Side-chain edits in a nanobody designed against a polyketide cyclase/dehydrase

The starting design was a nanobody that reached its target, a polyketide cyclase/dehydrase from Pseudomonadota, mainly through CDR3.

Target sequence: MISAQSSIVIARPVEDVFRFISVDFFSNYPKWSPEVVELEQLSDGPVRVGTLGRQVRKDQGRRTESKFRITRFEPNQCFSCEGTGQVPFRVIYNFASLDQATQVKFTFELLKIDFFMRPFEKLIEAAIRGGTNSTVRNLKGLLEEKTM

Starting nanobody: QVQLVESGGGVVQPGRSLRLSCAASGSTSSISIMGWYRQAPGKQRELVASILTSSGSTNYADSVKGRFTISRDNSKNTMYLQMNSLKPEDTAVYYCYATKLLISGLYVYLDPIYWGQGTQVTVSS

Here is the predicted structure of the unmutated complex.
Amino acid sequence: MISAQSSIVIARPVEDVFRFISVDFFSNYPKWSPEVVELEQLSDGPVRVGTLGRQVRKDQGRRTESKFRITRFEPNQCFSCEGTGQVPFRVIYNFASLDQATQVKFTFELLKIDFFMRPFEKLIEAAIRGGTNSTVRNLKGLLEEKTM
Amino acid sequence: QVQLVESGGGVVQPGRSLRLSCAASGSTSSISIMGWYRQAPGKQRELVASILTSSGSTNYADSVKGRFTISRDNSKNTMYLQMNSLKPEDTAVYYCYATKLLISGLYVYLDPIYWGQGTQVTVSS
């Protein structure tokens, strides 16, 4: 398993940050991950534990599809999903309120490292760490650009 | 369709040097990682070194750090392994490999690995 995380402070109340990322996930996710070209909620009802989704990404000319499921939904504290694709993954957003601001800790985990991935483990970890940093910076920009 | 051709193997005395080359041809624009793998007779295969084609970042097995240097000529799609201070323990068939590792945002994909046919390195008195 390879795990990386980044944290950032967003100058918005935790309720607003959590809603943008989780409650409104299927509306907003492509805004902080523009490689997502299709996003569909496969299950009925509001976003909750067990909500199923499907995404299609276009990365450097490669089009890939993956399905995922919401595994944690703890208002103003945690939002997590697990997905399948070439490599199974877990995504975790942790939220902490900080006097009219929110600390978001974004964790990304590759759940399964096979033999052929081991030679590249350091390279993969470095790239994923960069990806987690880009994610939290994108979220900060999006959430802070409205109504100051 | 990527083809890899190794060269530069041979028989050398301990303490001497060899330089291996791996020429890649075909659909090489999709390759993002190249490296060297070795297998001694009757033993487990072992990663020797790897290089990321975009940044030049390198990784080495502990057994070869400080003695071996991997490098790449991006304009020629050719990778090299400079092997200095060779020891009898370095005796093996050396395989070049190449693959595409795509990391975009958080999505990771590894293509099937392309392998060369191998070149023999023998270090003996």

With each chain numbered sequentially, CDR3 lay between polar target residues, including Arg57, Asp59 and Arg62, and a hydrophobic surface that included Phe106, Phe108 and Ile124. Framework and CDR residues covered target Phe115, Phe116 and Phe120. All structures and binding effects described here came from computation rather than experiment. Each variant was compared with the parent sequence, the best design up to that point.

The first variant had leucine in place of binder Ile113, which rested against target Phe116. Predicted binding was about the same, and the parent sequence stayed. Leucine made no lasting contact, suggesting that this particular contact was dispensable.

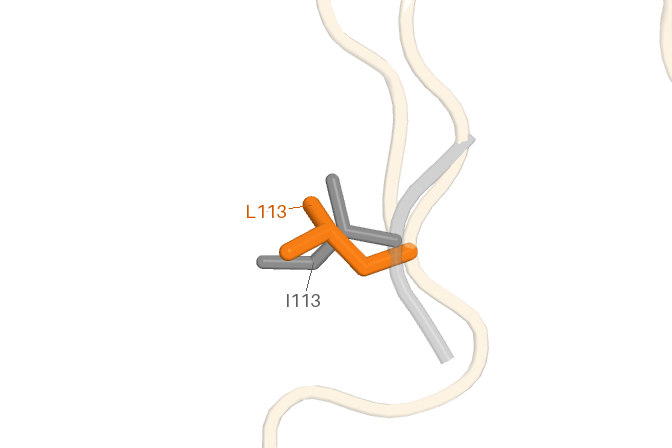
Leucine in place of Ile113, with the old side chain gray, the new one orange and no target residue (otherwise blue) near enough to draw. Here and below, any dashes link polar atoms that lie close in one sampled model; some don't hold up in repeat predictions, and the text doesn't count them.

Lysine was then put in place of binder Gly105, which grazed target Arg57 and Gly131. The modelled interaction got stronger, and this became the parent sequence. Lysine lay along Gly131 and hydrogen-bonded to target Ser134, while its backbone bonded to Arg57. Its long side chain probably used space that glycine had left empty.

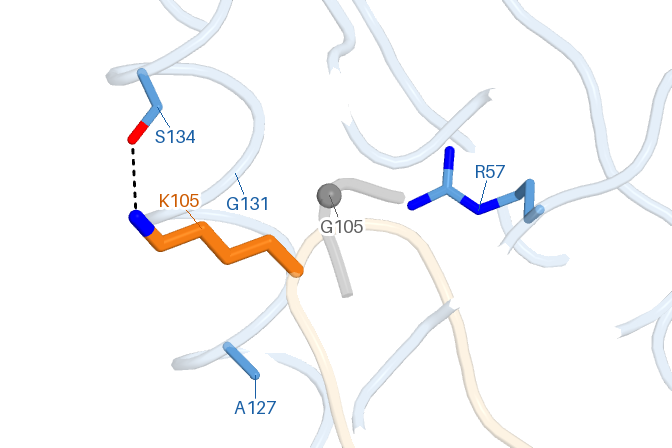
Lysine in place of Gly105, with target Arg57, Ala127, Gly131 and Ser134.

Next came threonine in place of binder Leu110, which touched target Phe116 and Met117 and made a backbone hydrogen bond to Gln86. The variant was predicted to bind worse and was dropped. Threonine kept those contacts and added a bond to Gln86, but probably covered the hydrophobic neighbours less well.

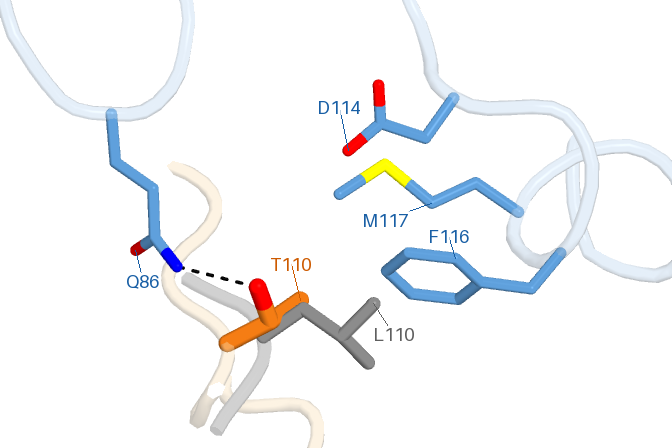
Threonine in place of Leu110, with target Gln86, Asp114, Phe116 and Met117.

One variant combined isoleucine in place of Leu106, phenylalanine in place of Tyr107 and asparagine in place of Tyr109. On the target, Leu106 had touched Phe106, Phe108 and Gly131; Tyr107, Arg57, Asp59 and Thr64; and Tyr109, Arg62 and Gln86. Predicted binding was weaker, so none was kept. Isoleucine retained leucine's partners, and asparagine bonded to Gln86. Phenylalanine lost tyrosine's hydrogen bond to Thor64's hydroxyl-bearing position, one possible cost among inseparable changes.

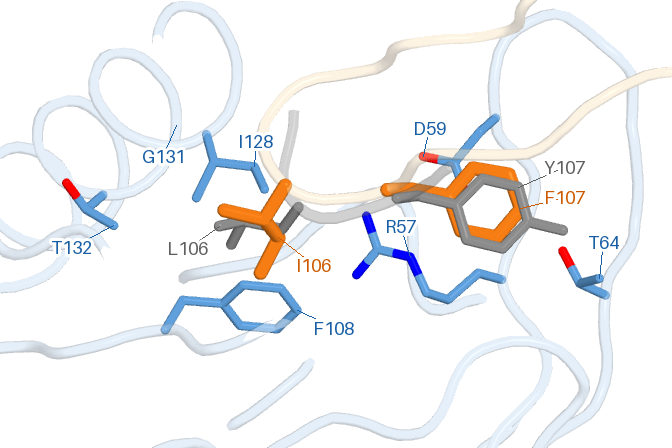
Isoleucine in place of Leu106 and phenylalanine in place of Tyr107, with target Arg57, Asp59, Thr64 and Phe108.

Another had leucine in place of Ile33, asparagine in place of Lys100 and glutamate in place of Tyr109. Ile33 had touched target Phe120, Lys100 nothing consistently, and Tyr109 target Arg62 and Gln86. Together the edits were predicted to strengthen binding, and all entered the parent sequence. Leucine stayed against Phe120, while asparagine and glutamate brushed Arg62. A more negative loop may have suited that arginine, although no edit was isolated.

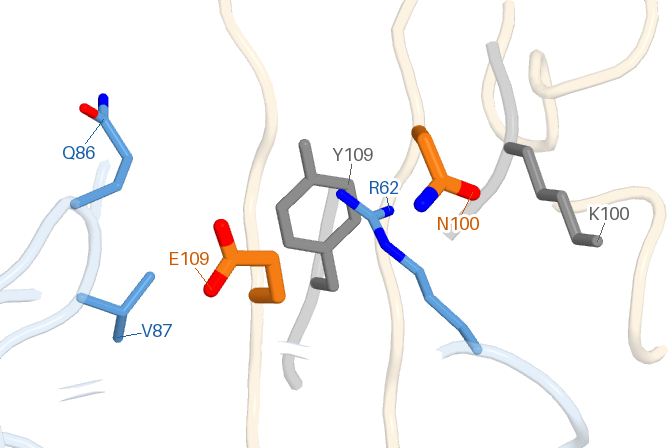
Glutamate in place of Tyr109 and asparagine in place of Lys100, with target Arg62, Gln86 and Val87.

Phenylalanine in place of Leu102, asparagine in place of Tyr107 and tyrosine in place of Asp111 followed. The old residues had respectively touched target Gln60, hydrogen-bonded to Thr64 and formed a salt bridge with Arg62. The modelled interaction got much weaker, and the set was discarded. Phenylalanine met target Asp59 and Arg62, asparagine bonded to Asp59 and Thr64, and tyrosine touched Gln86. The lost salt bridge was a plausible cause, as was the loss of binder Ile103's backbone bond to Gln60.

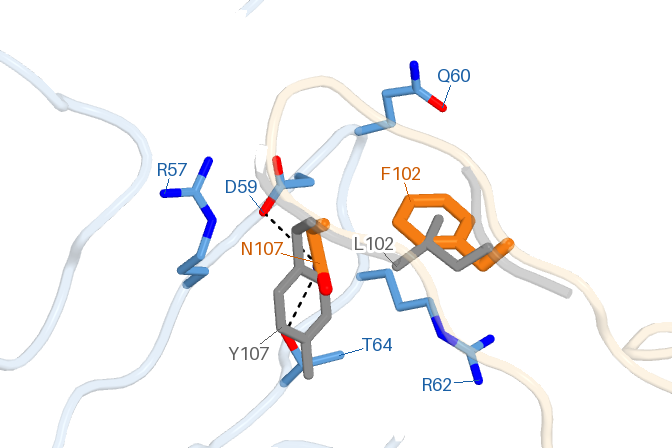
Asparagine in place of Tyr107 and phenylalanine in place of Leu102, with target Arg57, Asp59, Gln60, Arg62 and Thr64.

A further variant carried tyrosine in place of both Ile51 and Leu106, and tryptophan in place of Leu110. Ile51 had skimmed target Phe120, Leu106 sat against Phe106 and Phe108, and Leu110 touched Asp114 and Met117. It was expected to be a far weaker binder and was set aside. Binder Tyr51 made no lasting contact, Tyr106 bonded to target Gly131 and Thr135, and Trp110 reached Gln86 and Val87. The larger rings may have shifted the nanobody, since its Leu47 and Leu52 lost contacts with target phenylalanines.

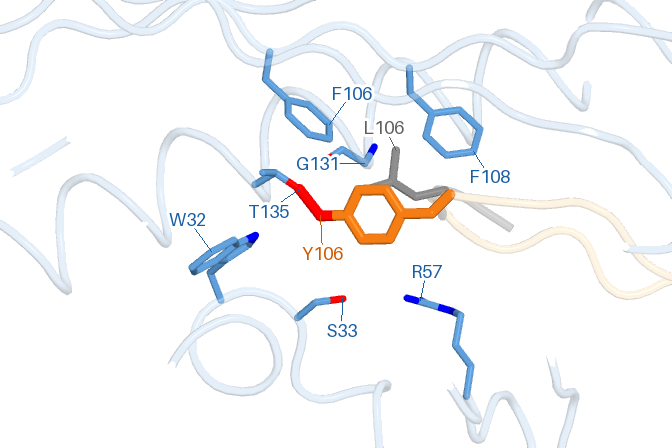
Tyrosine in place of Leu106, with target Arg57, Phe106, Phe108, Gly131 and Thr135.

Tyrosine was tried alone in place of binder Leu110, beside target Asp114 and Met117. Predicted binding was weaker, leaving the parent sequence unchanged. The ring added contacts with target Gln86, Val87 and Phe116 and bonded to Asp114, but binder Leu47 and Ile103 each lost a hydrophobic partner. Leucine's intermediate size and nonpolar character seemed to fit best.

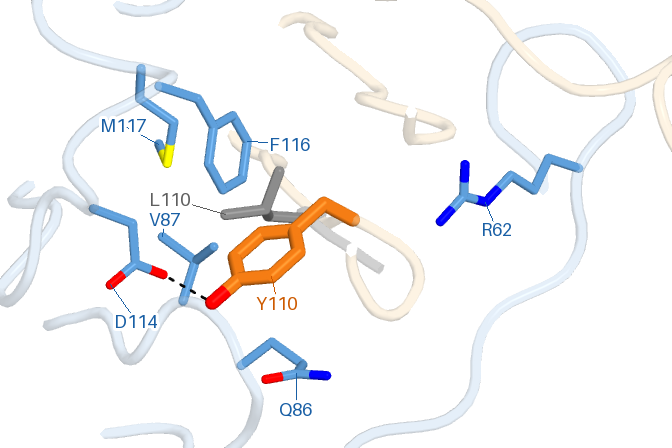
Tyrosine in place of Leu110, with target Gln86, Val87, Asp114, Phe116 and Met117.

Serine in place of binder Leu102 altered a neighbour of target Gln60. The edit was predicted to weaken binding and was not retained. Serine only brushed target Arg62, and binder Ile103 lost its backbone bond to Gln60, suggesting that leucine helped position the loop.

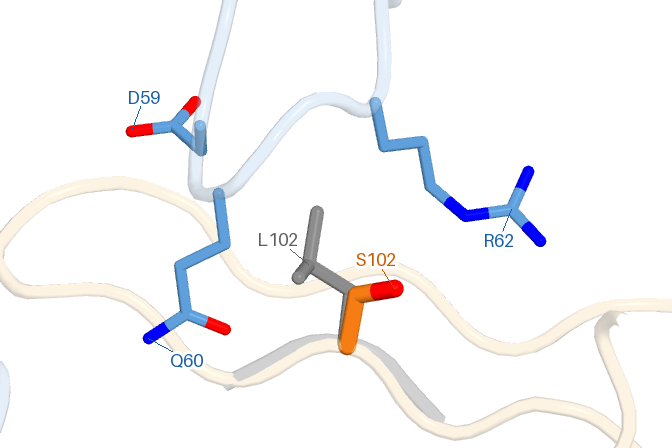
Serine in place of Leu102, with target Asp59, Gln60 and Arg62.

Threonine in place of both Ser50 and Ile103 was combined with leucine in place of Ser104. Ser50 had touched target Phe120, Ile103 lay against Leu123 and Ile124, and Ser104 hydrogen-bonded to Asp59. The variant was predicted to bind far worse and was dropped. It could not be placed reliably, so its contacts were unknown. Putting a polar group at a hydrophobic site, and the reverse beside it, may have been responsible.

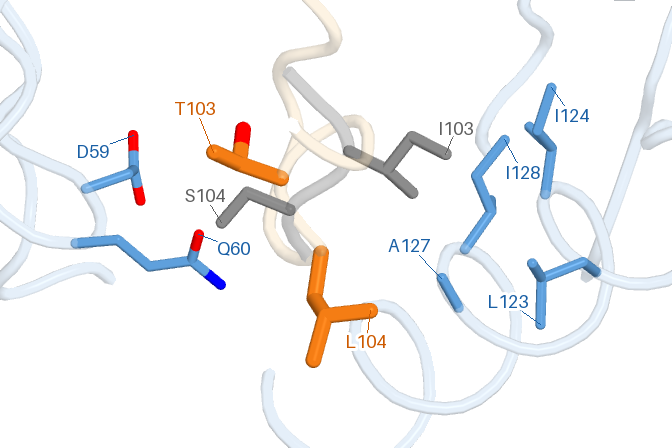
Leucine in place of Ser104 and threonine in place of Ile103, with target Asp59, Gln60, Leu123 and Ile124.

Serine was next put in place of binder Leu101, which lightly touched target Met117 and Phe120. Predicted binding was much weaker, and leucine stayed. The modelled arrangement became uncertain. Such light contacts hardly explained the loss, though leucine may have supported the loop's shape.

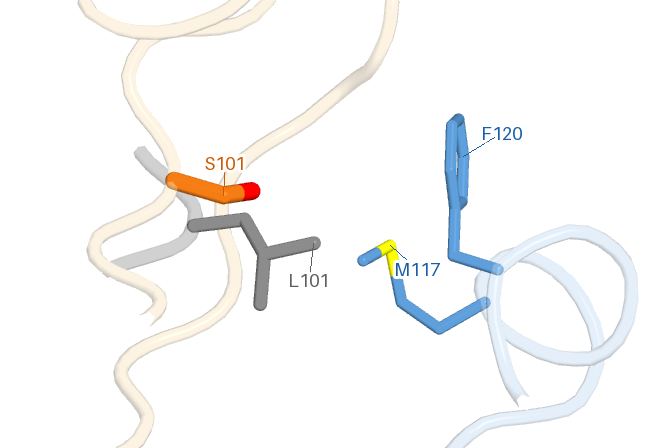
Serine in place of Leu101, with target Met117 and Phe120.

Glutamate in place of binder Ile113 revisited the contact with target Phe116. The modelled interaction got far weaker, and the edit was rejected. No dependable binding geometry emerged. Because leucine had been tolerated without this contact, a charge near the aromatic patch was the likelier problem.

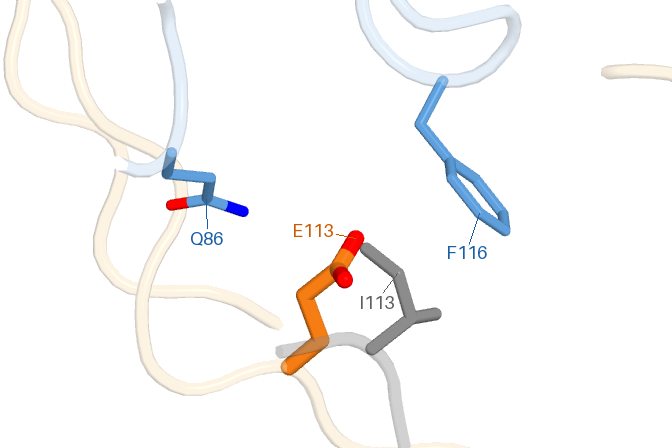
Glutamate in place of Ile113, with target Gln86 and Phe116.

Asparagine was tried alone in place of binder Tyr107, which lay against target Arg57 and Asp59 and bonded to Thr64. This variant was predicted to bind better and became the parent sequence. The compact amide hydrogen-bonded to both Asp59 and Thr64, apparently suiting this polar site better than a ring. The earlier loss in a variant containing it therefore probably arose from the accompanying edits.

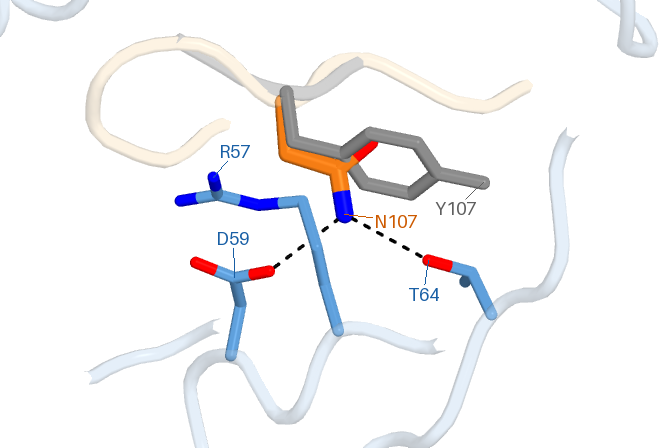
Asparagine in place of Tyr107, with target Arg57, Asp59 and Thr64.

Threonine in place of Ser50, glycine in place of Asn100 and valine in place of Ile103 came together. Ser50 had touched target Phe120, Asn100 bonded to Arg62, and Ile103 met Ile124 and bonded through its backbone to Gln60. The result was expected to be a weaker binder and was not kept. The Phe120 and Ile124 contacts persisted at these positions, but the hydrogen bonds disappeared, which may explain the decline.

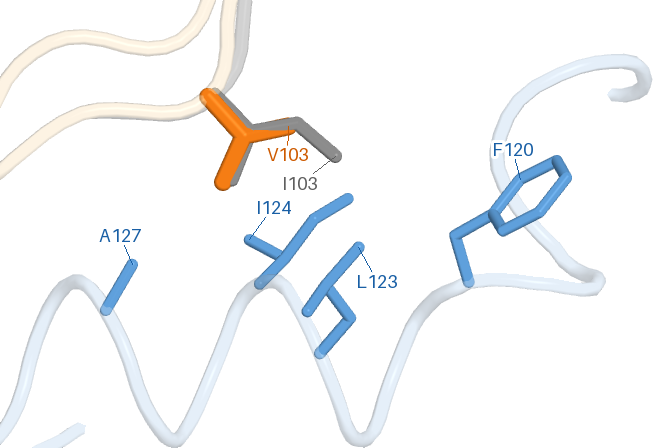
Valine in place of Ile103, with target Phe120, Leu123, Ile124 and Ala127.

Serine was put in place of binder Glu109, which touched target Thr64 and bonded to the backbone of Gln86. Predicted binding was essentially unchanged, so the parent sequence stood. Serine also bonded to Gln86, suggesting that negative charge was not required here.

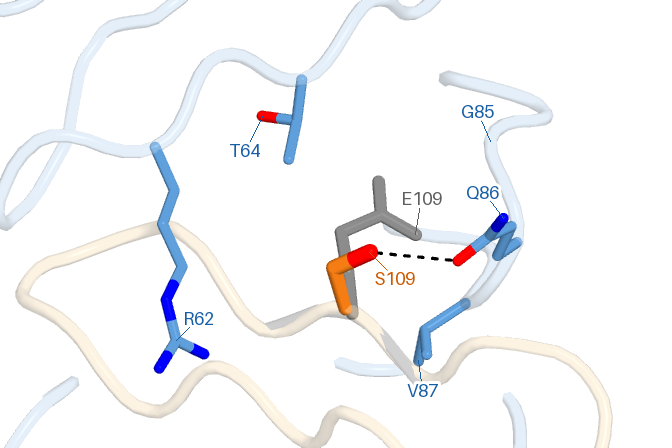
Serine in place of Glu109, with target Arg62, Thr64 and Gln86.

Lysine in place of both Asn100 and Glu109 was combined with tyrosine in place of Asn107. Asn100 had bonded to target Arg62, Glu109 to Gln86, and Asn107 to Asp59 and Thr64. The edits were predicted to weaken binding greatly and were discarded. Both lysines lay near Arg62, probably repelling it, and tyrosine gave up the bond to Asp59.

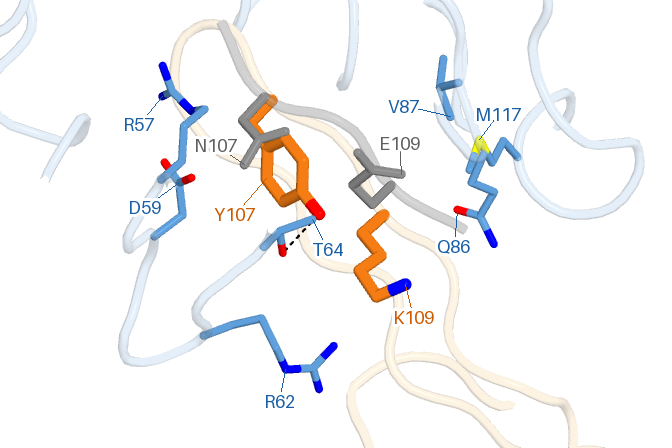
Tyrosine in place of Asn107 and lysine in place of Glu109, with target Arg57, Asp59, Arg62, Thr64 and Gln86.

The best design overall carried Leu33, Asn100, Lys105, Asn107 and Glu109. It was predicted to bind far better than the starting nanobody, with a confidently modelled interface.

Final nanobody: QVQLVESGGGVVQPGRSLRLSCAASGSTSSISLMGWYRQAPGKQRELVASILTSSGSTNYADSVKGRFTISRDNSKNTMYLQMNSLKPEDTAVYYCYATNLLISKLNVELDPIYWGQGTQVTVSS

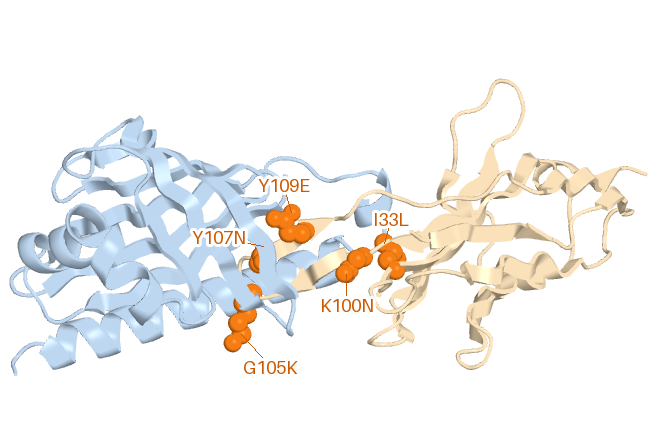
The final complex, with the target pale blue, the nanobody pale orange and side chains that differ from the start as orange spheres.

The predictions favored a binder that matched both faces of this site. Aliphatic side chains at binder positions 103, 106, 108 and 110 met the hydrophobic face, including target Phe106, Phe108, Met117 and Ile124, while binder Leu33, Leu47 and Ile113 covered the phenylalanines around target Phe116 and Phe120. Leucine was preferred at binder positions 101 and 102, and lysine over glycine at 105. On the polar face, binder Ser104 and Asn107 supplied compact hydrogen-bonding partners for target Asp59, and Asn100 and Asp111 engaged target Arg62, while position 109 accepted glutamate or serine. The predictions argued against small polar residues at binder positions 101, 102 and 110, large rings at 110, negative charge at 113 and, less certainly, positive charge near target Arg62.